# Building a nanobody interface on a nuclear transport factor 2 family protein

The target is a nuclear transport factor 2 family protein, which may be one domain of a longer chain.

Target sequence: MIKENDVVKWMEEFRNAWVNKDKDRVLSLFSETKNYYERPFKSATTKEEIQSYWNDIDNLTDITLDYEIYAIENDVACIHWVNKYTYQEKRYHLDGVFMIKFDEFKNCIEFRQWWFME

Starting nanobody, numbered sequentially along the chain: EVQLVESGGGLVQAGDSLRLSCTASGRISSIATYAWFRQAPGKEREFVSVIIPAAVRRDYADSVRGRFSISADSAKNTVYLQMNSLKPEDTAVYYCAVDNDSDWNYVDSEDKYGHWGQGTQVTVSS

Computed backbone of the complex, before any changes:
């Protein structure tokens, strides 16, 4: 059964990879992912498709990600996050939720997100 | 008073490339969502591609993924659709659409978009 420390470890690796624009590290966190939901009705099921959603991270600067874990139930974590970055000299602010399902080895097997940009 | 003008359509051979442009004017939000839809004769209009330039997010219908590429020039309020490896089934009128919000969850529904261009014809012959 997944514990809070397991979720924090995963989220810290994710946050650090994003903040440092380390695409390979982001993608390694999804290496066992069977369903990657870019949005509710759009699931990526291949590594190449997931990778395509991260190709543009190099265009961002001053990336921050803050999060808090709202709940953990049956190996699913519900996480509220705030992402900020600079793109083309403007500052952007995204607010969202992840729902992440883990396997017994603490790998992400299903990834869901919802977000809105201010 | 938002207006969209598409350009770049034409008649090409299978395997060729075309680049469509869509220039928006009027009150366009800095977080606006732009999309391309297409309608083949006798068929319903279908989603092709979407971009939220400010979110640096883009996506594609599965039928065009890997062949089409969407991009934006925010300084010019212009979005582009680069169409490579064109096939006869890509023949359609291509429409540009814009919505002044960035709700990523509904981007492939034509109901999201309040403003549409008049369309540009793309014809791909065998």
């Amino acid at each position: 059964m997944i514990k809070e420390n397991d979720v924090v470890k995963w989220m810290e690796e994710f946050r650090n990879a994003w903040v440092n624009k380390d695409k390979d590290r982001v993608l390694s966190l999804f290496s066992e992912t069977k369903n990657y939901y870019e949005r509710p009705f759009k699931s990526a099921t291949t590594k190449e498709e997931i990778q395509s959603y991260w190709n543009d991270i190099d265009n961002l600067t001053d990336i921050t990600l803050d999060y808090e874990i709202y709940a953990i139930e049956n190996d699913v974590a519900c996480i509220h996050w705030v992402n900020k970055y600079t793109y083309q000299e403007k500052r952007y602010h995204l607010d969202g939720v992840f729902m992440i399902k883990f396997d017994e080895f603490k790998n992400c097997i299903e990834f869901r997100q919802w977000w809105f940009m201010e | 008073e938002v207006q969209l003008v598409e350009s770049g359509g034409g008649l090409v051979q299978a395997g060729d490339s075309l680049r469509l442009s869509c220039t928006a004017s009027g009150r366009i939000s800095s977080i606006a969502t732009y999309a391309w839809f297409r309608q083949a004769p006798g068929k319903e209009r279908e989603f092709v591609s979407v971009i939220i330039p400010a979110a640096v997010r883009r996506d594609y219908a599965d039928s065009v993924r890997g062949r089409f590429s969407i991009s934006a020039d925010s300084a010019k309020n212009t979005v582009y659709l680069q169409m490579n490896s064109l096939k006869p089934e890509d023949t359609a009128v291509y429409y540009c659409a814009v919505d002044n919000d960035s709700d990523w969850n509904y981007v492939d529904s034509e109901d999201k978009y309040g403003h549409w261009g008049q369309g540009t014809q793309v014809t791909v012959s065998s």

Every structure and every change in binding described here is a computational model's prediction; none has been measured.

## 1. I31N + A55R + D103N + N105D

This variant joins a substitution in CDR1 (I31N), one in CDR2 (A55R) and two in CDR3 (D103N and N105D). Together they are predicted to weaken binding greatly, so the starting nanobody remains the working design. In it, binder I31 packs against target M117, A55 lies against target W115 and M117, and N105 rests on target P40, while D103 has only a marginal contact with target F116. The model finds no dependable placement for the variant, so its new contacts cannot be read. A likely contributor is A55R, which puts a long, charged side chain where a small apolar one met W115 and M117, but the four changes are not separated.

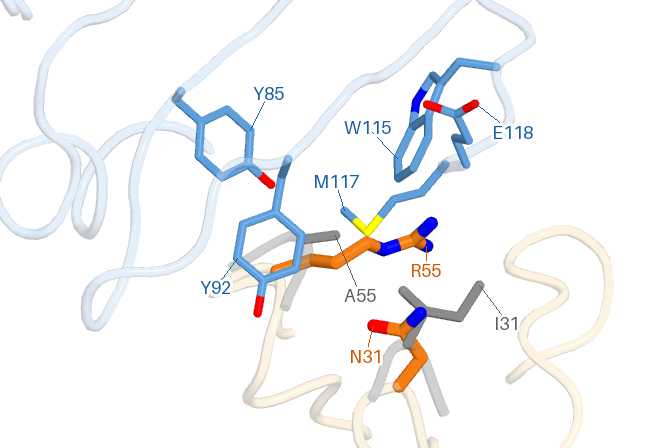
Close-up of A55R and I31N, with the old side chains in gray, the new ones in orange and target residues including Y85, Y92, W115 and M117 in blue. Throughout, dashed lines are the polar contacts of just the one model drawn; the text goes by what most predictions agree on, which may be fewer bonds.

## 2. V56L + R58I + N105V + D108E

Two substitutions fall in CDR2 (V56L and R58I) and two in CDR3 (N105V and D108E). The combination is predicted to strengthen binding, and it becomes the working design. In CDR3, V105 keeps the contact with target P40 and adds target F41, while E108 forms salt bridges with target R39 and K42, where D108 had only a slight contact with R39. Binder W104 also gains a backbone hydrogen bond to R39. CDR2 shows a trade: L56 still packs on target L60 and Y87 but leaves D56, and I58 gives up the salt bridge that R58 made with D56. Salt bridges from binder D62 to target K42 and from binder R65 to target E49 disappear too. The longer acidic side chain at 108 probably helps by meeting two positive charges, though its share of the gain is unknown.

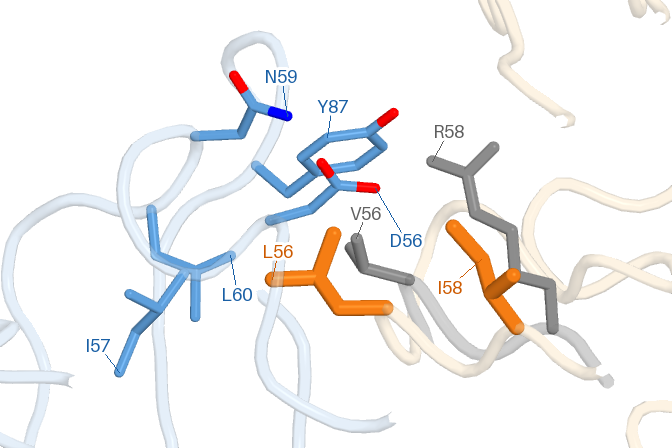
Close-up of V56L and R58I beside target residues D56, L60 and Y87.

## 3. S30P + P53G + A54P + V105P

Here proline enters CDR1 (S30P), CDR2 (A54P) and CDR3 (V105P), while P53G removes one from CDR2. The set is predicted to weaken binding greatly, and the working design stays as it was. Before the change, A54 makes a backbone hydrogen bond to target Y85 and packs on target Y92 and M117. P53 touches target Y87, V105 covers target P40 and F41, and S30 is only marginally in contact with target K90 and Y92. No trustworthy arrangement emerges for the variant. Since proline restricts the backbone, A54P may disturb the bond to Y85, but the other substitutions could matter as much.

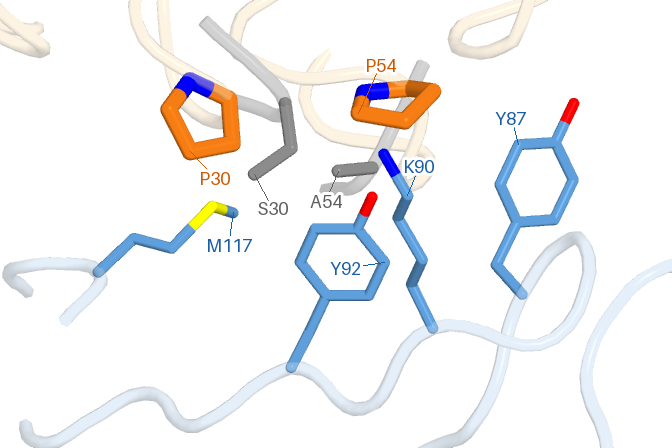
Close-up of A54P and S30P near target residues Y87, K90, Y92 and M117.

## 4. A55G

This variant makes a single substitution in CDR2, A55G. Alone, it is predicted to weaken binding greatly, and A55 is kept. The alanine packs on target W115 and M117; for the glycine, the model offers no arrangement firm enough to interpret. The plausible cost is the lost methyl group, which is all that separates the two residues. Because nothing else changes, the predicted loss belongs to A55G, at least with L56 and I58 as its neighbors.

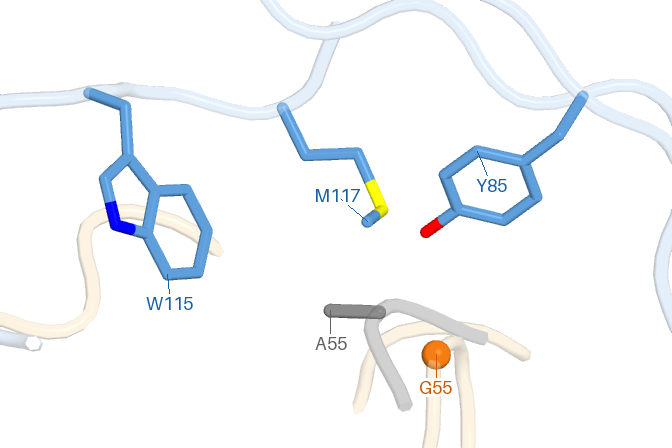
Close-up of A55G beside target residues Y85, W115 and M117.

## 5. S30T + I58S + D59I + E108D

The substitutions are S30T in CDR1, I58S and D59I in CDR2, and E108D in CDR3. This variant is predicted to weaken binding greatly and is not carried forward. In the working design, D59 forms a salt bridge with target R39 and packs on target Y53, and E108 bridges target R39 and K42. S30 and I58 have only light contacts, S30 with target K90 and Y92, I58 with target Y53 and D56. What replaces these contacts is unclear, as the variant has no reliable modelled position. D59I swaps a negative charge for an apolar side chain next to a positive R39, which may explain part of the loss.

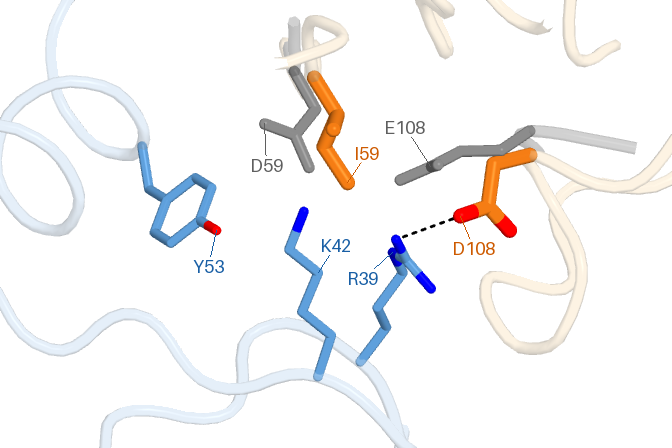
Close-up of D59I and E108D near target residues R39, K42 and Y53.

## 6. L56M + R57M + D59L + S102I

Three neighboring CDR2 residues change (L56M, R57M and D59L), along with S102I in CDR3. Binding is predicted to weaken greatly, leaving the working design unchanged. There, L56 packs on target L60 and Y87, while R57 pairs with target E38 and lies against target W115. D59 pairs with target R39 and packs on Y53, and S102 sits against target M117. The replacements have no confidently modelled contacts. R57M and D59L each remove a charge that faces an opposite one on the target, a reasonable suspect, although the variant cannot say which substitution costs most.

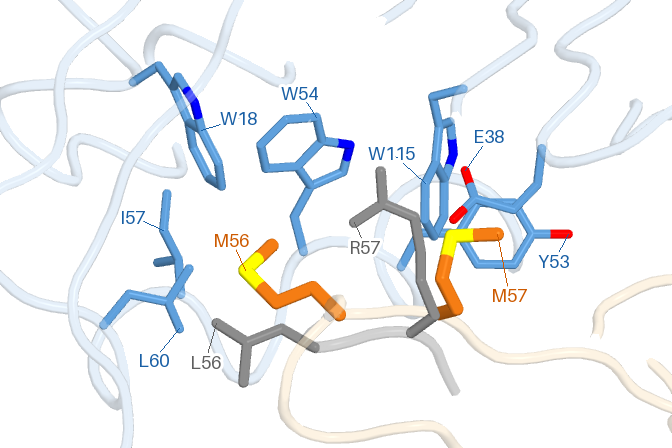
Close-up of L56M and R57M among target residues including E38, L60 and W115.

## 7. S30K + I52V + A54G + E108L

This variant combines S30K in CDR1, I52V and A54G in CDR2, and E108L in CDR3. It is predicted to weaken binding greatly, so none of the four is kept. E108 holds salt bridges to target R39 and K42, and A54 contributes its backbone hydrogen bond to target Y85 as well as packing on Y92 and M117. I52 is only lightly in contact with target W115, as S30 is with K90 and Y92. The model cannot place the changed binder with confidence. Leucine at 108 cannot form salt bridges, so losing that charge is one probable source of the decline.

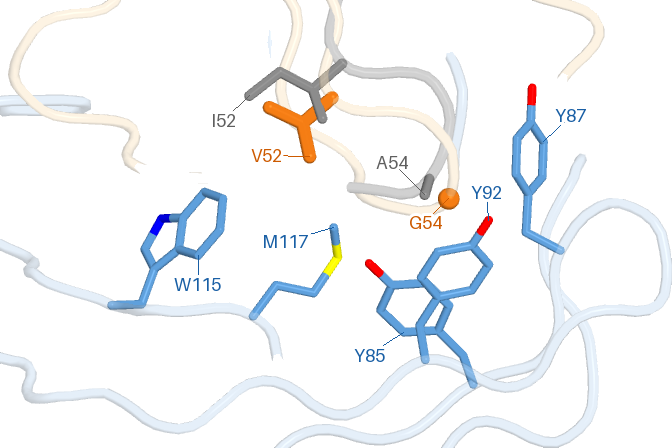
Close-up of A54G and I52V near target residues Y85, Y92, W115 and M117.

## 8. L56V

A single CDR2 substitution, L56V, restores the valine of the starting nanobody, now beside I58. It is predicted to strengthen binding, and the working design takes it on. V56 still packs on target L60 but gives up target Y87. The gain appears next door, where I58 now packs on target Y53, W54 and N55. The smaller valine may leave its neighbor freer to settle against this partly aromatic patch. As the only change, L56V can be credited with the predicted improvement in this context.

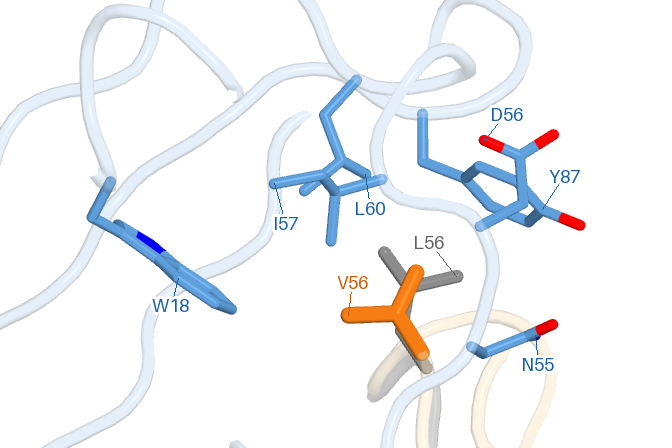
Close-up of L56V beside target residues D56, I57, L60 and Y87.

## 9. V56L + I58R + D99S + V105Y

V56L and I58R change CDR2, while D99S and V105Y change CDR3. The variant is predicted to weaken binding, and the working design keeps its residues. L56 packs on target D56, L60 and Y87, and R58 forms a salt bridge with D56, but I58's packing on Y53, W54 and N55 and its backbone-to-backbone hydrogen bond with Y53 are gone. Y105 stays on target P40, swaps F41 for F116, and hydrogen-bonds through its side chain to the backbone of W115. Binder D62 regains its salt bridge with K42. Against that, W104 loses its backbone hydrogen bond to R39, D59 its packing on Y53, and R65 a hydrogen bond to S52. Position 99 has no steady target contact either way. With gains and losses this mixed, the contacts do not settle why the prediction falls.

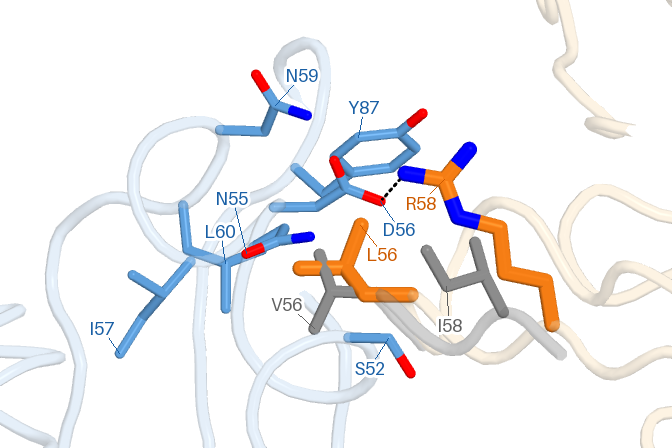
Close-up of V56L and I58R near target residues D56, L60 and Y87.

## 10. I31L + A55V + S102F + V107F

The substitutions are I31L in CDR1, A55V in CDR2, and S102F and V107F in CDR3. They are predicted to weaken binding greatly, and the working design is retained. Its I31 packs on target Y92 and M117, A55 on W115 and M117, S102 on M117, and V107 on R39. No firm placement is available for the larger set of side chains. Three of the substitutions add bulk, and crowding around M117, which both A55 and S102 contact, is a plausible problem. The contribution of each remains unresolved.

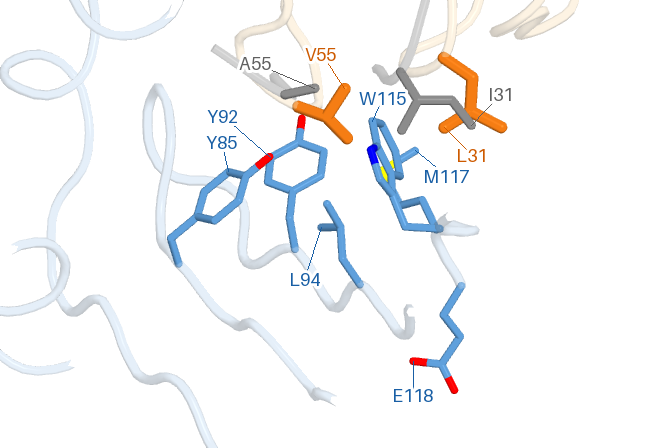
Close-up of A55V and I31L near target residues Y92, W115 and M117.

## 11. A55G

A55G returns as a lone CDR2 substitution, this time beside V56 and I58. It is predicted to weaken binding, so the working design holds on to A55. This time the model does place the variant. G55 makes only slight contact with target Y85 and M117, in place of alanine's packing on W115 and M117, and I58 loses its hold on Y53, W54 and N55. In partial exchange, V56 packs on Y87, D59 hydrogen-bonds to Y53, and binder S74 hydrogen-bonds to target Q88. The new polar contacts apparently do not make up for the lost apolar packing.

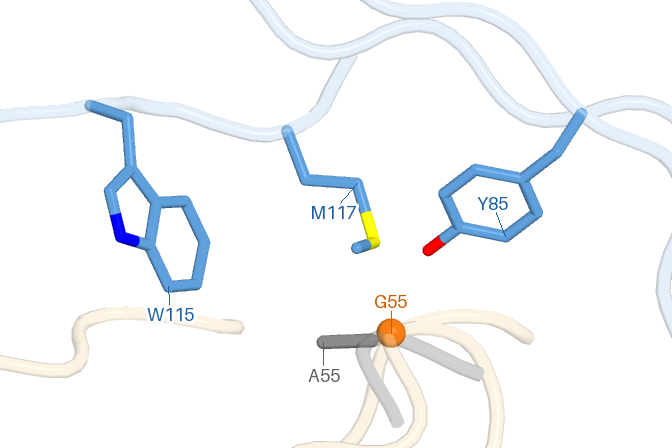
Close-up of A55G beside target residues Y85, W115 and M117.

## 12. I28T + A55G + V56L + I58R

I28T lies in CDR1, and A55G, V56L and I58R are close neighbors in CDR2. Together they are predicted to strengthen binding, and all four enter the working design. The binder shifts on the target, and CDR2 makes a different set of contacts. G55 forms backbone hydrogen bonds to target Y85 and Y92, L56 packs on target D56, N59 and Y87, and R58 pairs with D56. D59 adds a hydrogen bond to Y53, D62 a salt bridge with K42, and Y106 packing on F41. In return, I31 loses Y92 and M117, A54 loses its backbone bond to Y85, and I58's former packing is gone. Position 28 has no steady contact before or after. Opposite charges at R58 and D56 probably help, but the improvement belongs to the combination: A55G alone is predicted to be harmful beside either earlier pair of neighbors.

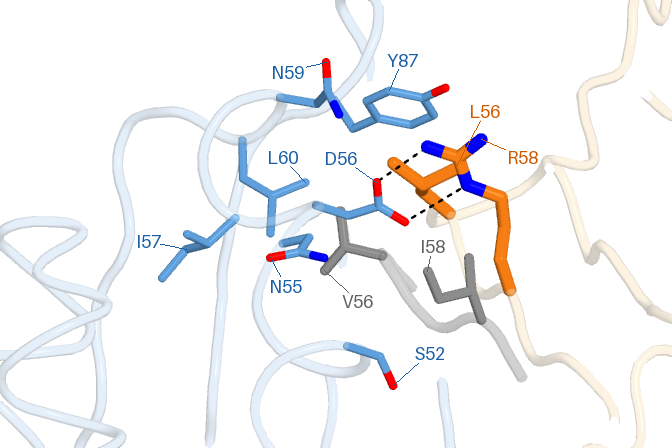
Close-up of V56L and I58R near target residues D56, N59, L60 and Y87.

## 13. G55P + L56S + Y106S + V107L

G55P and L56S alter CDR2, while Y106S and V107L alter CDR3. The variant is predicted to weaken binding greatly and is set aside. The working design has G55's backbone bonds to target Y85 and Y92, L56's packing on D56, N59 and Y87, Y106 on F41 and V107 on R39. None of the replacements is modelled confidently enough to compare. Y106S removes an aromatic ring that lay against an aromatic target residue, which may cost packing, but no substitution is tested alone.

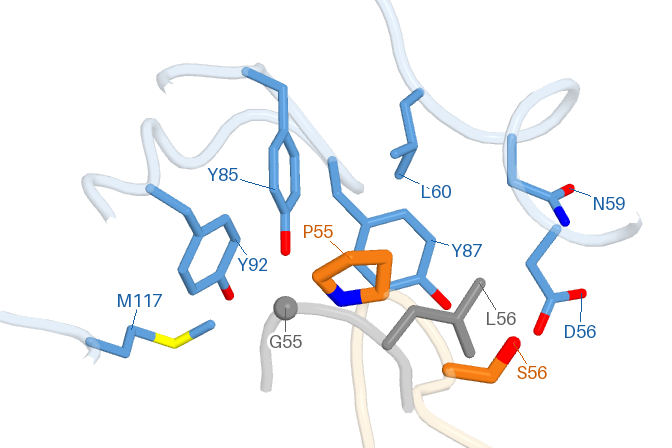
Close-up of G55P and L56S laid onto the earlier design's position, near target residues D56, Y85, Y87 and Y92.

## 14. T28I + L56G + V105Y + K112R

This variant has T28I in CDR1, L56G in CDR2, and V105Y and K112R in CDR3. It is predicted to weaken binding greatly, and the working design does not change. G56 keeps only faint contact with target D56 and Y87 where L56 packed on them and on N59. Y105 looks busy by comparison: it packs on R39, P40, W115 and F116 and its side chain hydrogen-bonds to the backbone of W115, though F41 is lost. A54 gains packing on Y92. Elsewhere, W104 loses its packing on E38 and its backbone bond to R39, and R65 its packing on E49. Positions 28 and 112 have no steady contact in either design. Removing leucine's whole side chain is a likely part of the cost, and the tyrosine's added contacts do not rescue the prediction.

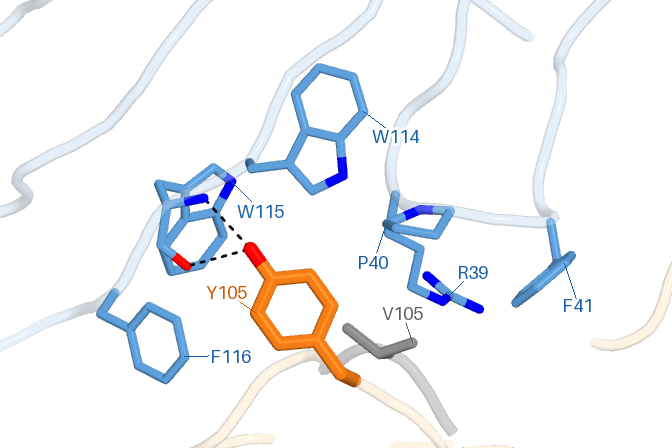
Close-up of V105Y among target residues R39, P40, F41, W115 and F116.

## 15. G55Y + D59S + V105I + E108D

CDR2 receives G55Y and D59S, and CDR3 receives V105I and E108D. Binding is predicted to weaken greatly, so the working design goes on unaltered. D59 there has a salt bridge with target R39 and both a hydrogen bond to and packing on Y53. E108 bridges R39 and K42, G55 bonds through its backbone to Y85 and Y92, and V105 covers P40 and F41. The model yields no convincing replacement for these contacts. Serine at 59 is polar but uncharged, so it cannot keep the salt bridge to R39; that may matter here, alongside the much larger residue at 55.

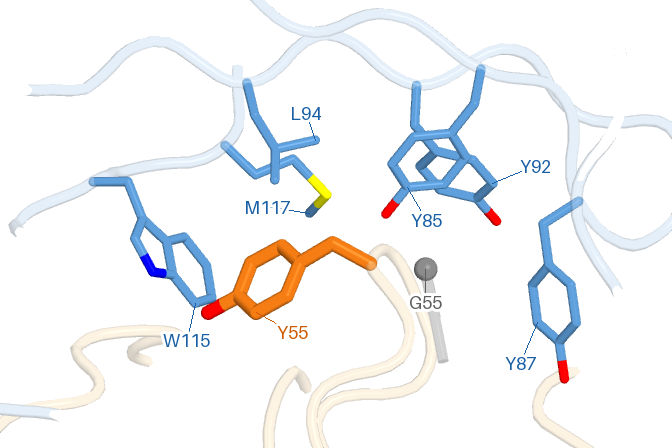
Close-up of G55Y near target residues Y85, Y92, W115 and M117.

## 16. G55A + V105D + E108D + S109R

One CDR2 substitution, G55A, joins V105D, E108D and S109R in CDR3. The variant is predicted to weaken binding greatly and is not adopted. A55 goes back to packing on target W115 and M117, and A54 recovers its backbone bond to Y85 and its packing on Y92 and M117. CDR3 loses ground: D105 touches P40 but not F41, D108 keeps R39 but not K42, and W104 drops its backbone bond to R39. S109 and its replacement have no steady target contact. A charged aspartate is probably a poor substitute for valine against P40 and F41, though the shorter acid at 108 and the change at 55 may also contribute.

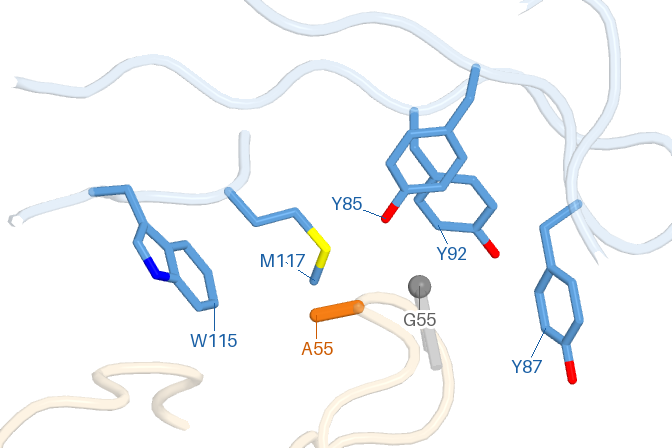
Close-up of G55A near target residues Y85, Y92, W115 and M117.

## 17. G55S + R58E + D59E + V105A

G55S, R58E and D59E sit close together in CDR2, and V105A is in CDR3. As a group they are predicted to weaken binding greatly, and the working design is kept. In it, R58 pairs with target D56, D59 pairs with R39 and contacts Y53, G55 bonds to Y85 and Y92 through its backbone, and V105 packs on P40 and F41. The variant's own contacts are too uncertain to describe. R58E sets a negative charge near the negative D56, so repulsion is a natural suspect. The effects of G55S, D59E and V105A cannot be separated from it.

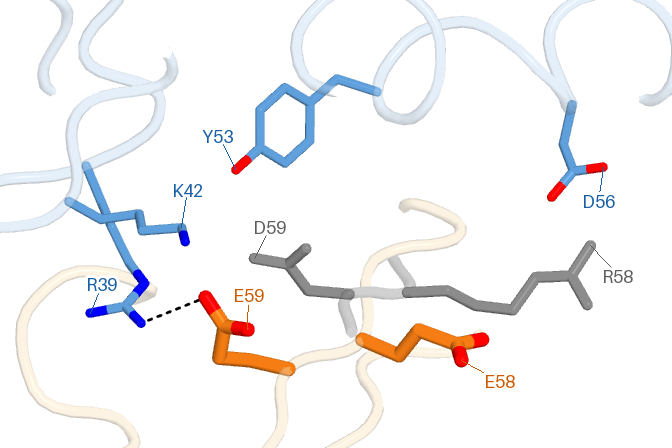
Close-up of D59E and R58E near target residues R39, K42, Y53 and D56.

## 18. G55M + L56Y + V105A + Y106V

G55M and L56Y enlarge CDR2 side chains, while V105A and Y106V shrink CDR3 ones. The variant is predicted to weaken binding greatly, and the working design stands. CDR2 does find contacts: M55 packs on target W115 and M117, Y56 on D56, L60, Y85 and Y87, A54 gains a backbone bond to Y92, and D59 packs on R39. In CDR3, A105 keeps P40 but loses F41, V106 has only a weak touch on F41, W104 loses its backbone bond to R39, and E108 its salt bridge with K42. The smaller CDR3 side chains may leave F41 poorly covered, a loss that extra CDR2 packing does not appear to offset.

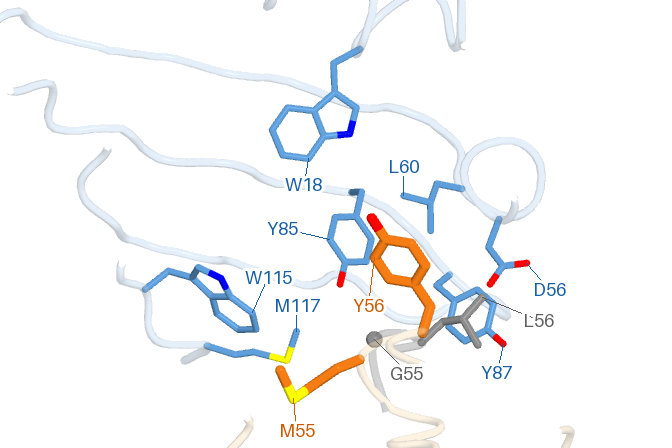
Close-up of L56Y and G55M near target residues D56, L60, Y87, W115 and M117.

## The best design

The best design overall is the one reached with I28T + A55G + V56L + I58R, which also retains V105 and E108 from the earlier gain. It is predicted to bind far more strongly than the starting nanobody.

Final nanobody sequence: EVQLVESGGGLVQAGDSLRLSCTASGRTSSIATYAWFRQAPGKEREFVSVIIPAGLRRDYADSVRGRFSISADSAKNTVYLQMNSLKPEDTAVYYCAVDNDSDWVYVESEDKYGHWGQGTQVTVSS

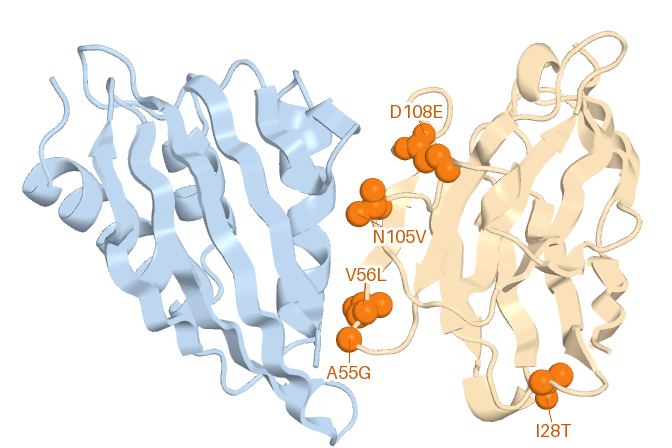
The whole final complex, with the target in pale blue, the binder in pale orange and the side chains that differ from the start as orange spheres.

## What this target wants from a binder

The predictions favor an interface shared between CDR2 and CDR3. In CDR2, they favor acidic D59 facing target R39 and Y53; every variant that replaces it is predicted to be much weaker, though always with other changes present. R58 suits target D56 in the final arrangement, while apolar I58 served in an earlier one, so positions 55, 56 and 58 are best chosen together. Glycine at 55 is the clearest case: harmful alone in two earlier settings, yet part of the best combination. Once it is there, no replacement tried at 55 keeps the predicted strength, although none is tested by itself. Position 56 favors a medium-sized apolar side chain, leucine or valine depending on its neighbors.

In CDR3, the predictions favor valine at 105, against P40 and F41. In every variant with a readable model that replaces this valine, W104 also loses its backbone bond to R39. They favor an aromatic Y106 on F41 as well, and glutamate at 108, where the longer acid can reach both R39 and K42. Aspartate at 108 appears only in weaker combinations, so that preference is likely rather than isolated.

What to avoid follows from the same chemistry: removing the acids that face R39 and K42, placing a negative charge near D56, or putting a charged residue against P40 and F41. More contact is not enough by itself, since variants with added packing at 55, 56 or 105 are still predicted to bind less well when other parts of the interface give way.